Antibody mutations at a phosphatidylglycerophosphatase surface

The most distinctive residue of this site is a helical glutamate, which the starting antibody Fv touches with both its heavy and light chains. The target is a phosphatidylglycerophosphatase from Bacillota. All the structures and binding effects here are computed, and none has been measured.

Target sequence: MGQADVQQMLDMLGSRGADPEAMARLVHDLQRPYIPDLTLEEARAHLHAVLAKREVQYAVITGVTLDRMAEAGRLDEPLGSIVREDPVLYGVDKGLALSIVNAYGSIGMSNFGFLVHERPAFFSAFRTGPERVHTFLDDLMAGLVAAACARIAHRAGDVAEGEAPS

Starting Fv: VH: EVQLQQSGAELVKPGASVKLSCTASGFTVKKNYIHWVKQRPEQGLEWIGRINTGKGDIKYDPKFQGKATITADTSSNTAYLQLSSLTSEDTAVYYCARLQYGVYWGQGTTLTVSS VL: DIVLTQSQKFMSTSVGDRVSVTCKASQNIYINLAWYQQKPGQSPKALIYSADLRLSGVPDRFTGSGSGTDFTLTISNVQSEDLAEYFCQQFFSDYVTFGGGTKLEIK

The two are predicted to dock like this:
Amino acid sequence: MGQADVQQMLDMLGSRGADPEAMARLVHDLQRPYIPDLTLEEARAHLHAVLAKREVQYAVITGVTLDRMAEAGRLDEPLGSIVREDPVLYGVDKGLALSIVNAYGSIGMSNFGFLVHERPAFFSAFRTGPERVHTFLDDLMAGLVAAACARIAHRAGDVAEGEAPS
Amino acid sequence: EVQLQQSGAELVKPGASVKLSCTASGFTVKKNYIHWVKQRPEQGLEWIGRINTGKGDIKYDPKFQGKATITADTSSNTAYLQLSSLTSEDTAVYYCARLQYGVYWGQGTTLTVSS
Amino acid sequence: DIVLTQSQKFMSTSVGDRVSVTCKASQNIYINLAWYQQKPGQSPKALIYSADLRLSGVPDRFTGSGSGTDFTLTISNVQSEDLAEYFCQQFFSDYVTFGGGTKLEIK
């Protein structure tokens, strides 16, 4: 698999109903109380920087592809039914999303746990159509937002400590 | 084996109503959406609407509001399309379909509205 | 409403040829497009899901491509049994819409 660019990742997410601008707005809303002069443009840039990482792109491609193939009936059973139904003990989607946040340490992990449990209405609003498969998409969105938030917090710490901008 | 079996051809008079049926096997209408689609020879395929009884979700294309009523019965695993105040414009083949988790179409029901 | 336009209503070809059926969406639908084949007297049969995913049992001479607003179904090495009408369908919005169809005739 060749390296995909950020725009291709945004298009894959958008095709599943994950509006990239809505994700950028959520990043901005979550971080603005701690960084009052953070702009939406800066929040978007951090989200895009997360999507520029190859390991993140692989996670997005994998999860979006599994949702898409389950929706089409193209996955061998029992995997097709498992992905479609997302049973309580199926944790592979969260494991994939955690691979995104692992690069950002305990802040990323804490942000991910918060988003999955405290903001379900936001991620429900991203879901398109009642018969689309969103098993991996929901957790991927939470992982991407969590990672972007952790990236913003780390950069704010770097600037406050007098480090050169990176 | 997933199948959708539709009721037989109907010949009806203008102004009447008709109720077409679509019985699913290999899956349940309680857990899956059933779509209804109209086809006239020169007009192509027109989506009428969909139903999922388990979620209580019914939706219609605005062109069929007031014309079509979609229902389903989970005990018989059957979806229904009722068409009211029939006119010659309602003469068509009507399909039921499952459009997700594999794509399956019924065989179609021919409705002829003629005086 | 998302309008799907298939600009060619009729196409004529010969066995062994390569043909392309096009579908243009009135707005960005990303890859949320399916292709159907309908032979005379039969129900529609799905060929392609999500722009390029060939469904089970569909010959590999059928390929789908495109994204955004412009989509193509390509039939390589056309066979006589490919005599049919071909429709695109979007499933990006909560309402389903179909293209007007393209009738493929085999000389």

Numbering is sequential along each chain, with no antibody scheme applied. That glutamate, target Glu71, hydrogen bonds with light Tyr49 and pairs backbone to backbone with heavy Tyr101. Nearby, target Arg68 forms a salt bridge with light Asp52. Each design is built from and compared with the best one so far, the working design, which is initially the starting Fv.

1. With light Tyr30Trp and Leu53Phe, the binder is predicted to fall far short of the working design. Tyr30 in CDR-L1 rests against target Asp11, Gly14 and Ser15, and Leu53 in CDR-L2 against target Met69. Both replacements are bulkier and may crowd these surfaces, but the variant has no reliable placement in which to check that. Neither is kept.

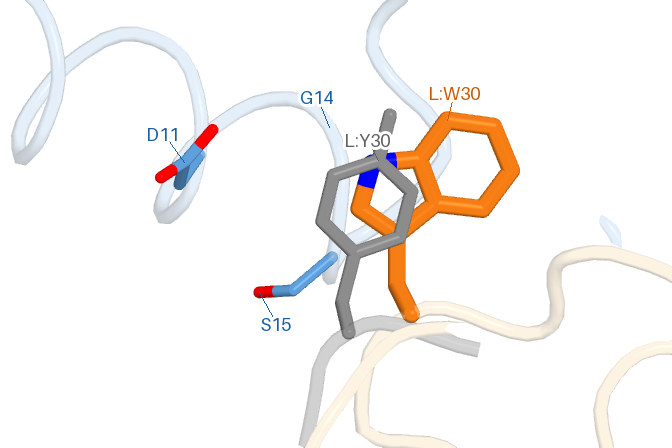
Light Tyr30Trp beside target Asp11, Gly14 and Ser15, with the old side chain gray, the new one orange and the target's residues blue. These views use one predicted model apiece and draw its polar contacts as dashes; the text goes by what most predictions agree on, which may be fewer bonds.

2. Heavy Asn52Phe, on its own, severely undermines the modelled interaction. This CDR-H2 asparagine has no consistent contact with the target, so lost contacts cannot explain the result. A large ring replacing a small polar group might disturb the loop's shape. Asn52 stays.

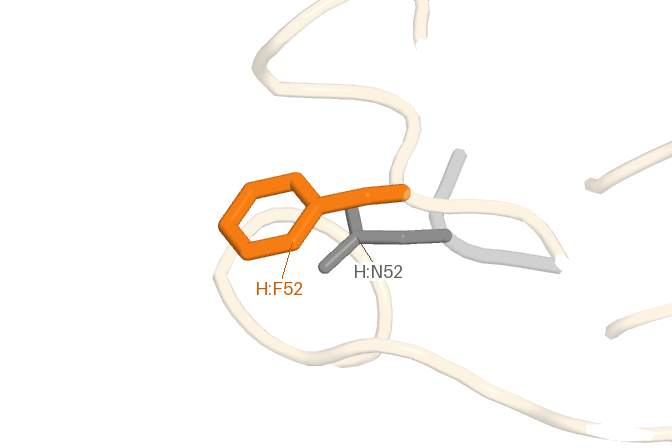
Heavy Asn52Phe, with no target residue near enough to be drawn.

3. If light Tyr30Asn, Leu53Met and Ser56Thr are made, binding is expected to be far poorer. Asparagine lacks the broad ring that covers target Gly14 and Ser15, and methionine puts a more flexible chain beside target Met69. Ser56 in CDR-L2 only grazes target Arg74. Lost packing is a plausible cause, though the new contacts are uncertain, and all three are dropped.

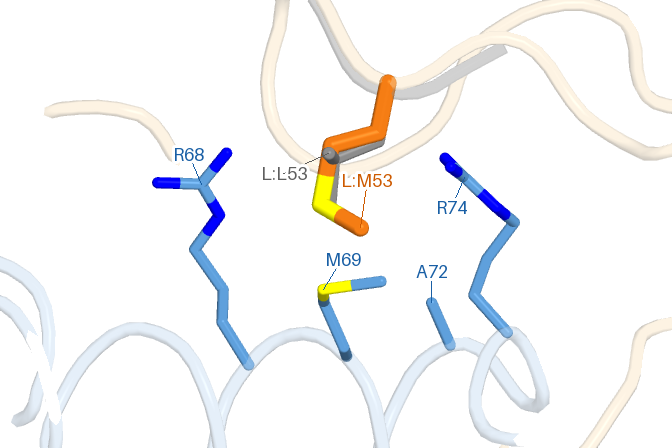
Light Leu53Met, in an overlay of the two designs, with target Arg68, Met69, Ala72 and Arg74.

4. For heavy Thr53Leu with light Leu53Ile and Val96Ala, the predicted verdict is a large loss. Of the original residues, only light Leu53 steadily touches the target, at Met69. Heavy Thr53 in CDR-H2 and light Val96 in CDR-L3 could matter by supporting their loops, but the effects cannot be separated. The working design is unchanged.

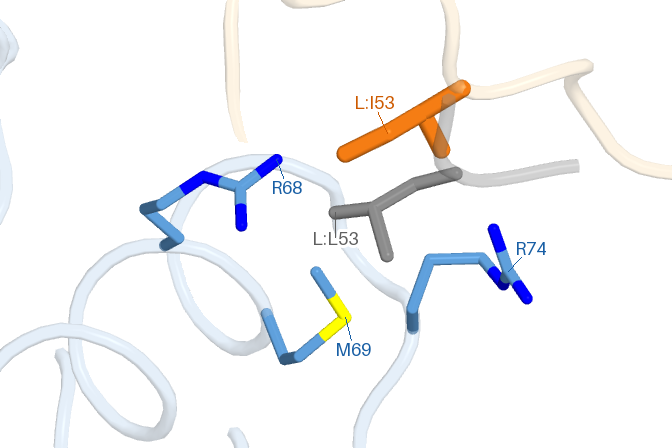
Light Leu53Ile with target Arg68, Met69 and Arg74.

5. Next to the working design, the light Tyr30Trp, Asn32Asp and Ser50Arg variant is predicted to bind far worse. Asn32 in CDR-L1 hydrogen bonds to target Arg132 and the backbone of target Ser15, while Ser50 in CDR-L2 lies against target Arg68. An arginine there could repel Arg68, and the tryptophan may fit poorly near Ser15. With no trustworthy model of the complex, both ideas remain guesses. The set is discarded.

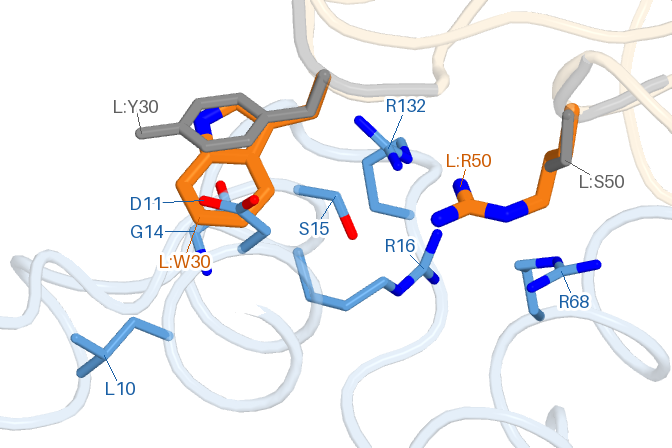
Light Tyr30Trp and Ser50Arg, in an overlay of the two designs, with target Leu10, Asp11, Gly14, Ser15, Arg16, Arg68 and Arg132.

6. Assessed with light Ile31Gln, Asn32Gly and Leu53Phe, the binder badly underperforms the working design in the prediction. Ile31 in CDR-L1 leans on target Arg68, and glutamine makes that surface more polar. Glycine removes the hydrogen-bonding side chain of Asn32 and may loosen the loop, while phenylalanine adds bulk near target Met69. Any of these could contribute, and none carries forward.

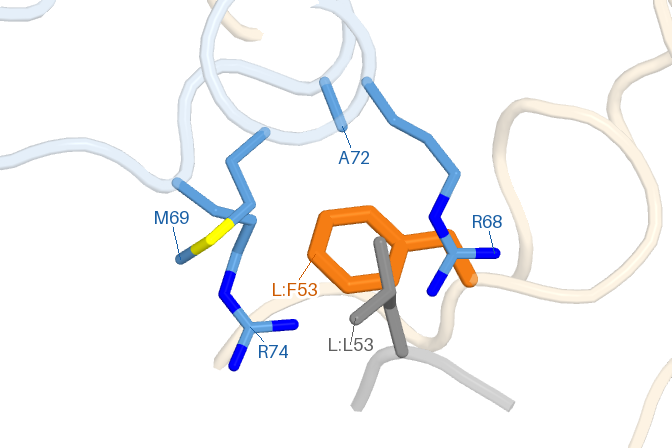
Light Leu53Phe with target Arg68, Met69, Ala72 and Arg74.

7. Due to heavy Asp57Trp, the computed interaction is weakened. The mutation swaps a small acid in CDR-H2 for a large aromatic group. Asp57 has no stable partner on the target and the variant cannot be placed with confidence, so the contacts offer no explanation. Asp57 is retained.

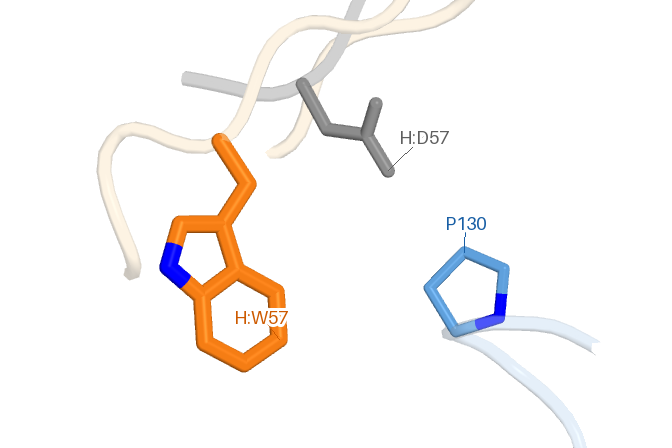
Heavy Asp57Trp with target Pro130.

8. If light Leu53Phe, Leu55Val and Phe92Gly are made, predicted binding is much poorer. Leu55 in CDR-L2 only brushes target Ala72 and Arg74, and Phe92 in CDR-L3 is similarly marginal at target Gly14 and Arg132. Shrinking them may remove support within the antibody. Leu53Phe has now appeared in several losing designs, but always in company, so it is only a suspect. All three are left behind.

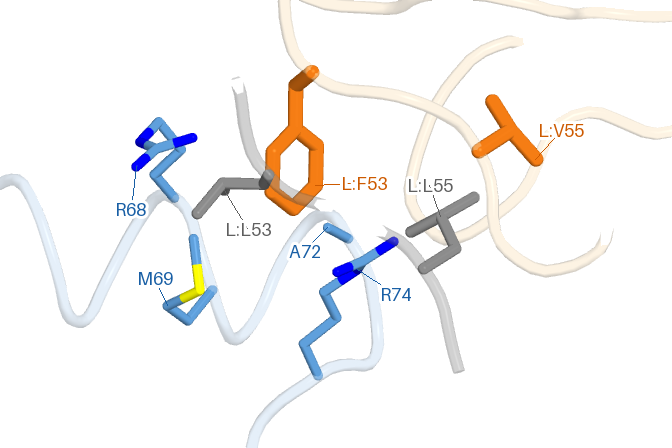
Light Leu53Phe and Leu55Val with target Arg68, Met69, Ala72 and Arg74.

9. For heavy Asp57Asn and Tyr101Leu with light Leu55Phe, the computed verdict is a steep loss. Tyr101 in CDR-H3 is the only well-connected residue of the three, lying against target Glu71, Arg84 and Val133. Leucine could in principle keep the backbone hydrogen bond to Glu71, but it cannot supply a flat aromatic face. That is a likely cause, though not an isolated one, and the mutations are dropped.

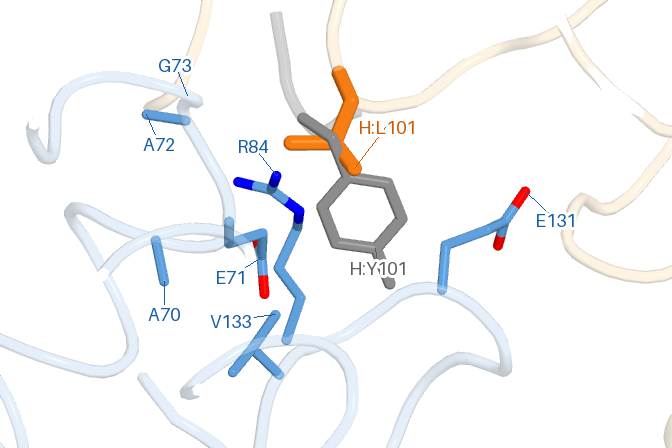
Heavy Tyr101Leu with target Ala70, Glu71, Ala72, Gly73, Arg84, Glu131 and Val133.

10. Compared with the working design, the variant with heavy Asp57Asn and light Asn32Thr and Ser56Glu is expected to bind far worse. Threonine branches close to the backbone and may not reach target Ser15 and Arg132 as Asn32 does. Glutamate near target Arg74 looks attractive on paper, but any benefit fails to rescue the combination. Nothing is kept.

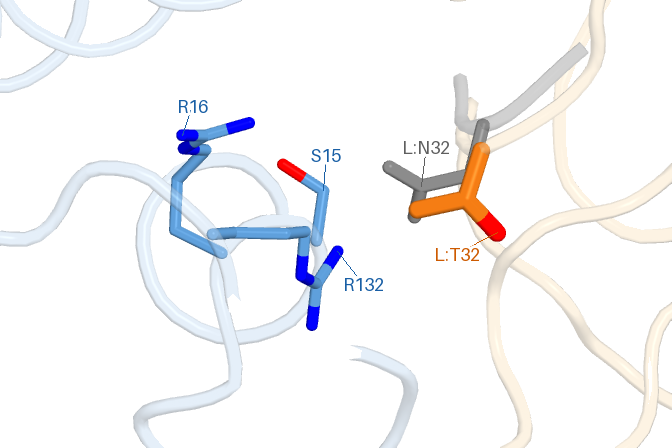
Light Asn32Thr with target Ser15, Arg16 and Arg132.

11. With heavy His35Asn, Lys55Trp and Tyr101Arg, the binder is predicted to trail the working design by a wide margin. His35 in CDR-H1 and Lys55 in CDR-H2 make no persistent target contact at this stage. Tyr101Arg trades the ring for a positive charge near target Arg84, which already has heavy Arg98 close by. Repulsion and lost packing are reasonable suspects, and the set is rejected.

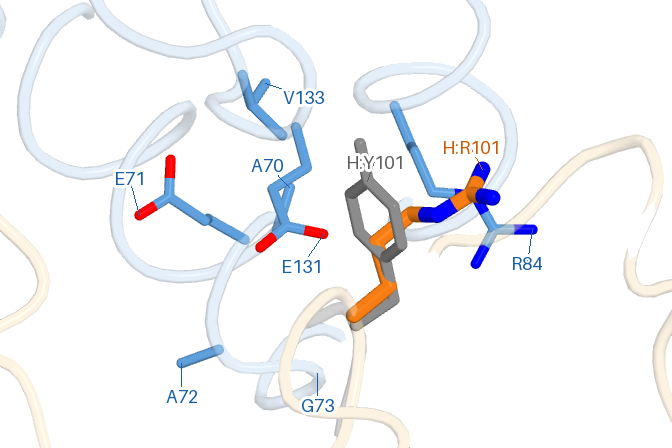
Heavy Tyr101Arg, in an overlay of the two designs, with target Ala70, Glu71, Ala72, Gly73, Arg84, Glu131 and Val133.

12. Light Asn32Asp, on its own, reinforces the modelled interaction. The asparagine's hydrogen bonds to target Ser15 and Arg132 give way to a salt bridge with Arg132, made by a side chain of nearly the same shape. This apparently outweighs having the new charge near target Glu71. It also comes despite three light-chain contacts disappearing: Tyr30 with target Asp11, the packing of Ser50 against target Arg68, and the bond from the Phe91 backbone to Arg132. The loss in design 5 therefore probably involves the accompanying mutations. This becomes the working design.

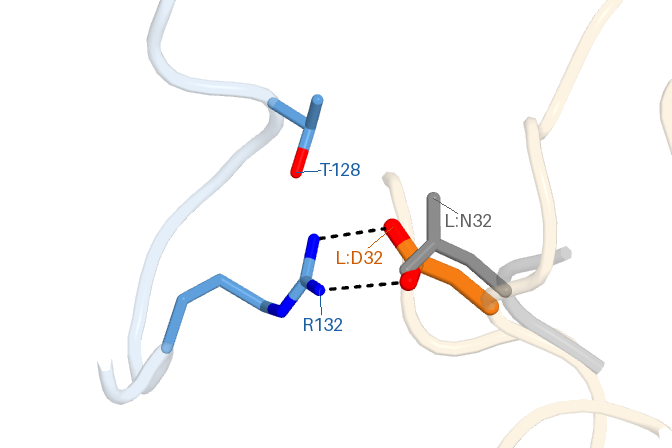
Light Asn32Asp, in an overlay of the two designs, with target Thr128 and Arg132.

13. If heavy Gln100Thr and light Leu53Ile are made, binding is expected to be better. In the current working design, light Leu53 rests on target Arg68, whereas isoleucine reaches target Arg68, Met69 and Ala72, suggesting that its branching suits this helix. In CDR-H3, the shorter Thr100 keeps the glutamine's packing against target Glu131. Neither mutation can take sole credit, and design 4 shows that Leu53Ile does not guarantee a gain. Both carry forward.

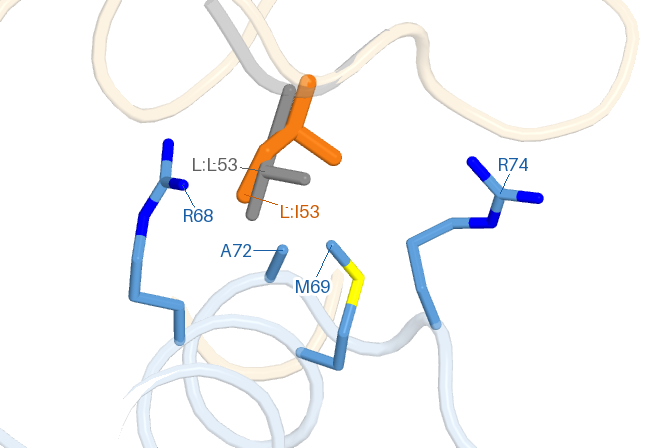
Light Leu53Ile with target Arg68, Met69, Ala72 and Arg74.

14. For heavy Gly102Tyr with light Tyr49Ser, the predicted verdict is a large loss. Gly102 in CDR-H3 skims target Glu71, Ala72 and Gly73, where there may be no room for a ring. Tyr49, a framework residue, hydrogen bonds to Glu71 and lies across both Glu71 and Ala72, and serine is probably too short to do either job. Both original residues stay.

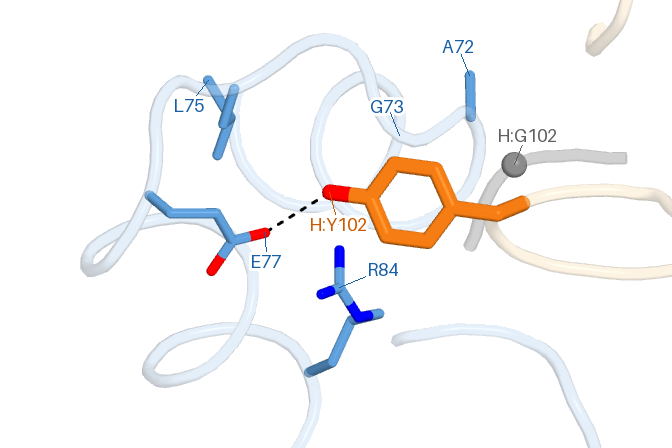
Heavy Gly102Tyr with target Ala72, Gly73, Leu75, Glu77 and Arg84.

15. Next to the working design, the light Tyr30Arg, Ser50Leu and Phe91Leu variant is predicted to bind better. Arg30 lies against target Ser15 and Gly17, where tyrosine covered Gly14 and Ser15. Leu50 keeps its backbone hydrogen bond to target Arg68 and adds packing against target Arg68 and Glu71. Leu91 in CDR-L3 still touches target Arg132 and restores the backbone bond to it. Light Tyr49 also gains a hydrogen bond to Arg132, while light Asp32 loses its salt bridge. The added contacts may more than repay that loss, and the three mutations are kept as a group.

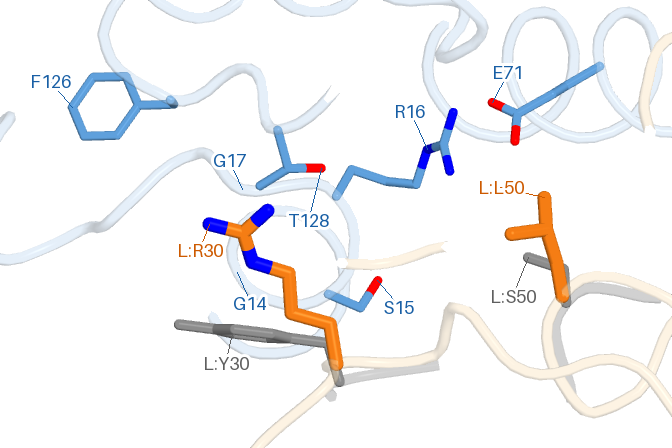
Light Tyr30Arg and Ser50Leu with target Gly14, Ser15, Arg16, Gly17, Glu71, Phe126 and Thr128.

Design 15 is the best overall, with a confidently modelled interface and far better predicted binding than the start. It carries heavy Gln100Thr and light Tyr30Arg, Asn32Asp, Ser50Leu, Leu53Ile and Phe91Leu.

Final Fv: VH: EVQLQQSGAELVKPGASVKLSCTASGFTVKKNYIHWVKQRPEQGLEWIGRINTGKGDIKYDPKFQGKATITADTSSNTAYLQLSSLTSEDTAVYYCARLTYGVYWGQGTTLTVSS VL: DIVLTQSQKFMSTSVGDRVSVTCKASQNIRIDLAWYQQKPGQSPKALIYLADIRLSGVPDRFTGSGSGTDFTLTISNVQSEDLAEYFCQQLFSDYVTFGGGTKLEIK

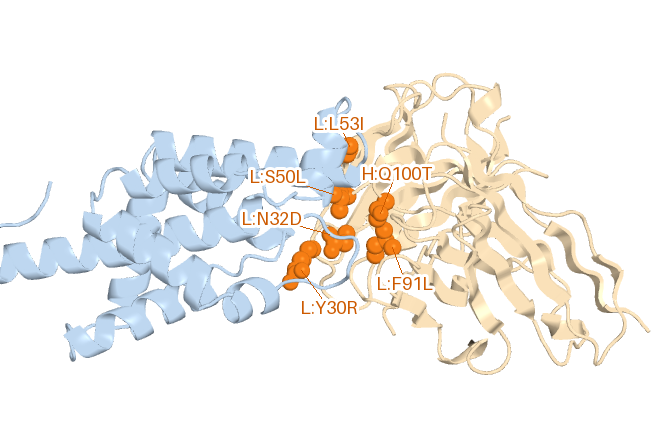
The whole final complex, with the target pale blue, the binder pale orange and the side chains that differ from the start as orange spheres.

So what does this target want? The predictions favor a binder that holds target Glu71 and Ala72 with tyrosines at heavy 101 and light 49 and a glycine at heavy 102. Around target Arg68, they favor an acid at light 52 and aliphatic side chains at light 31, 50 and 53, which suit the arginine's charged tip and hydrocarbon stem respectively. Arginine is accommodated at light 30, beside target Ser15.

On the target's loop, Glu131 takes hydrogen bonds from the polar heavy His35 and Thr100, and Thr128 bonds to the backbone of light Phe92. Target Arg132 is held by light Tyr49 and Leu91. Aspartate at light 32 is the only individually demonstrated gain in predicted binding, although its salt bridge is absent from the final model.

The predictions argue against large aromatics at heavy 52 and 57, even though the original residues make no steady contact. More tentatively, since these changes come only in combinations, they disfavor replacing either central tyrosine, enlarging heavy Gly102, or placing tryptophan at light 30, glycine or threonine at light 32, arginine at light 50 or phenylalanine at light 53.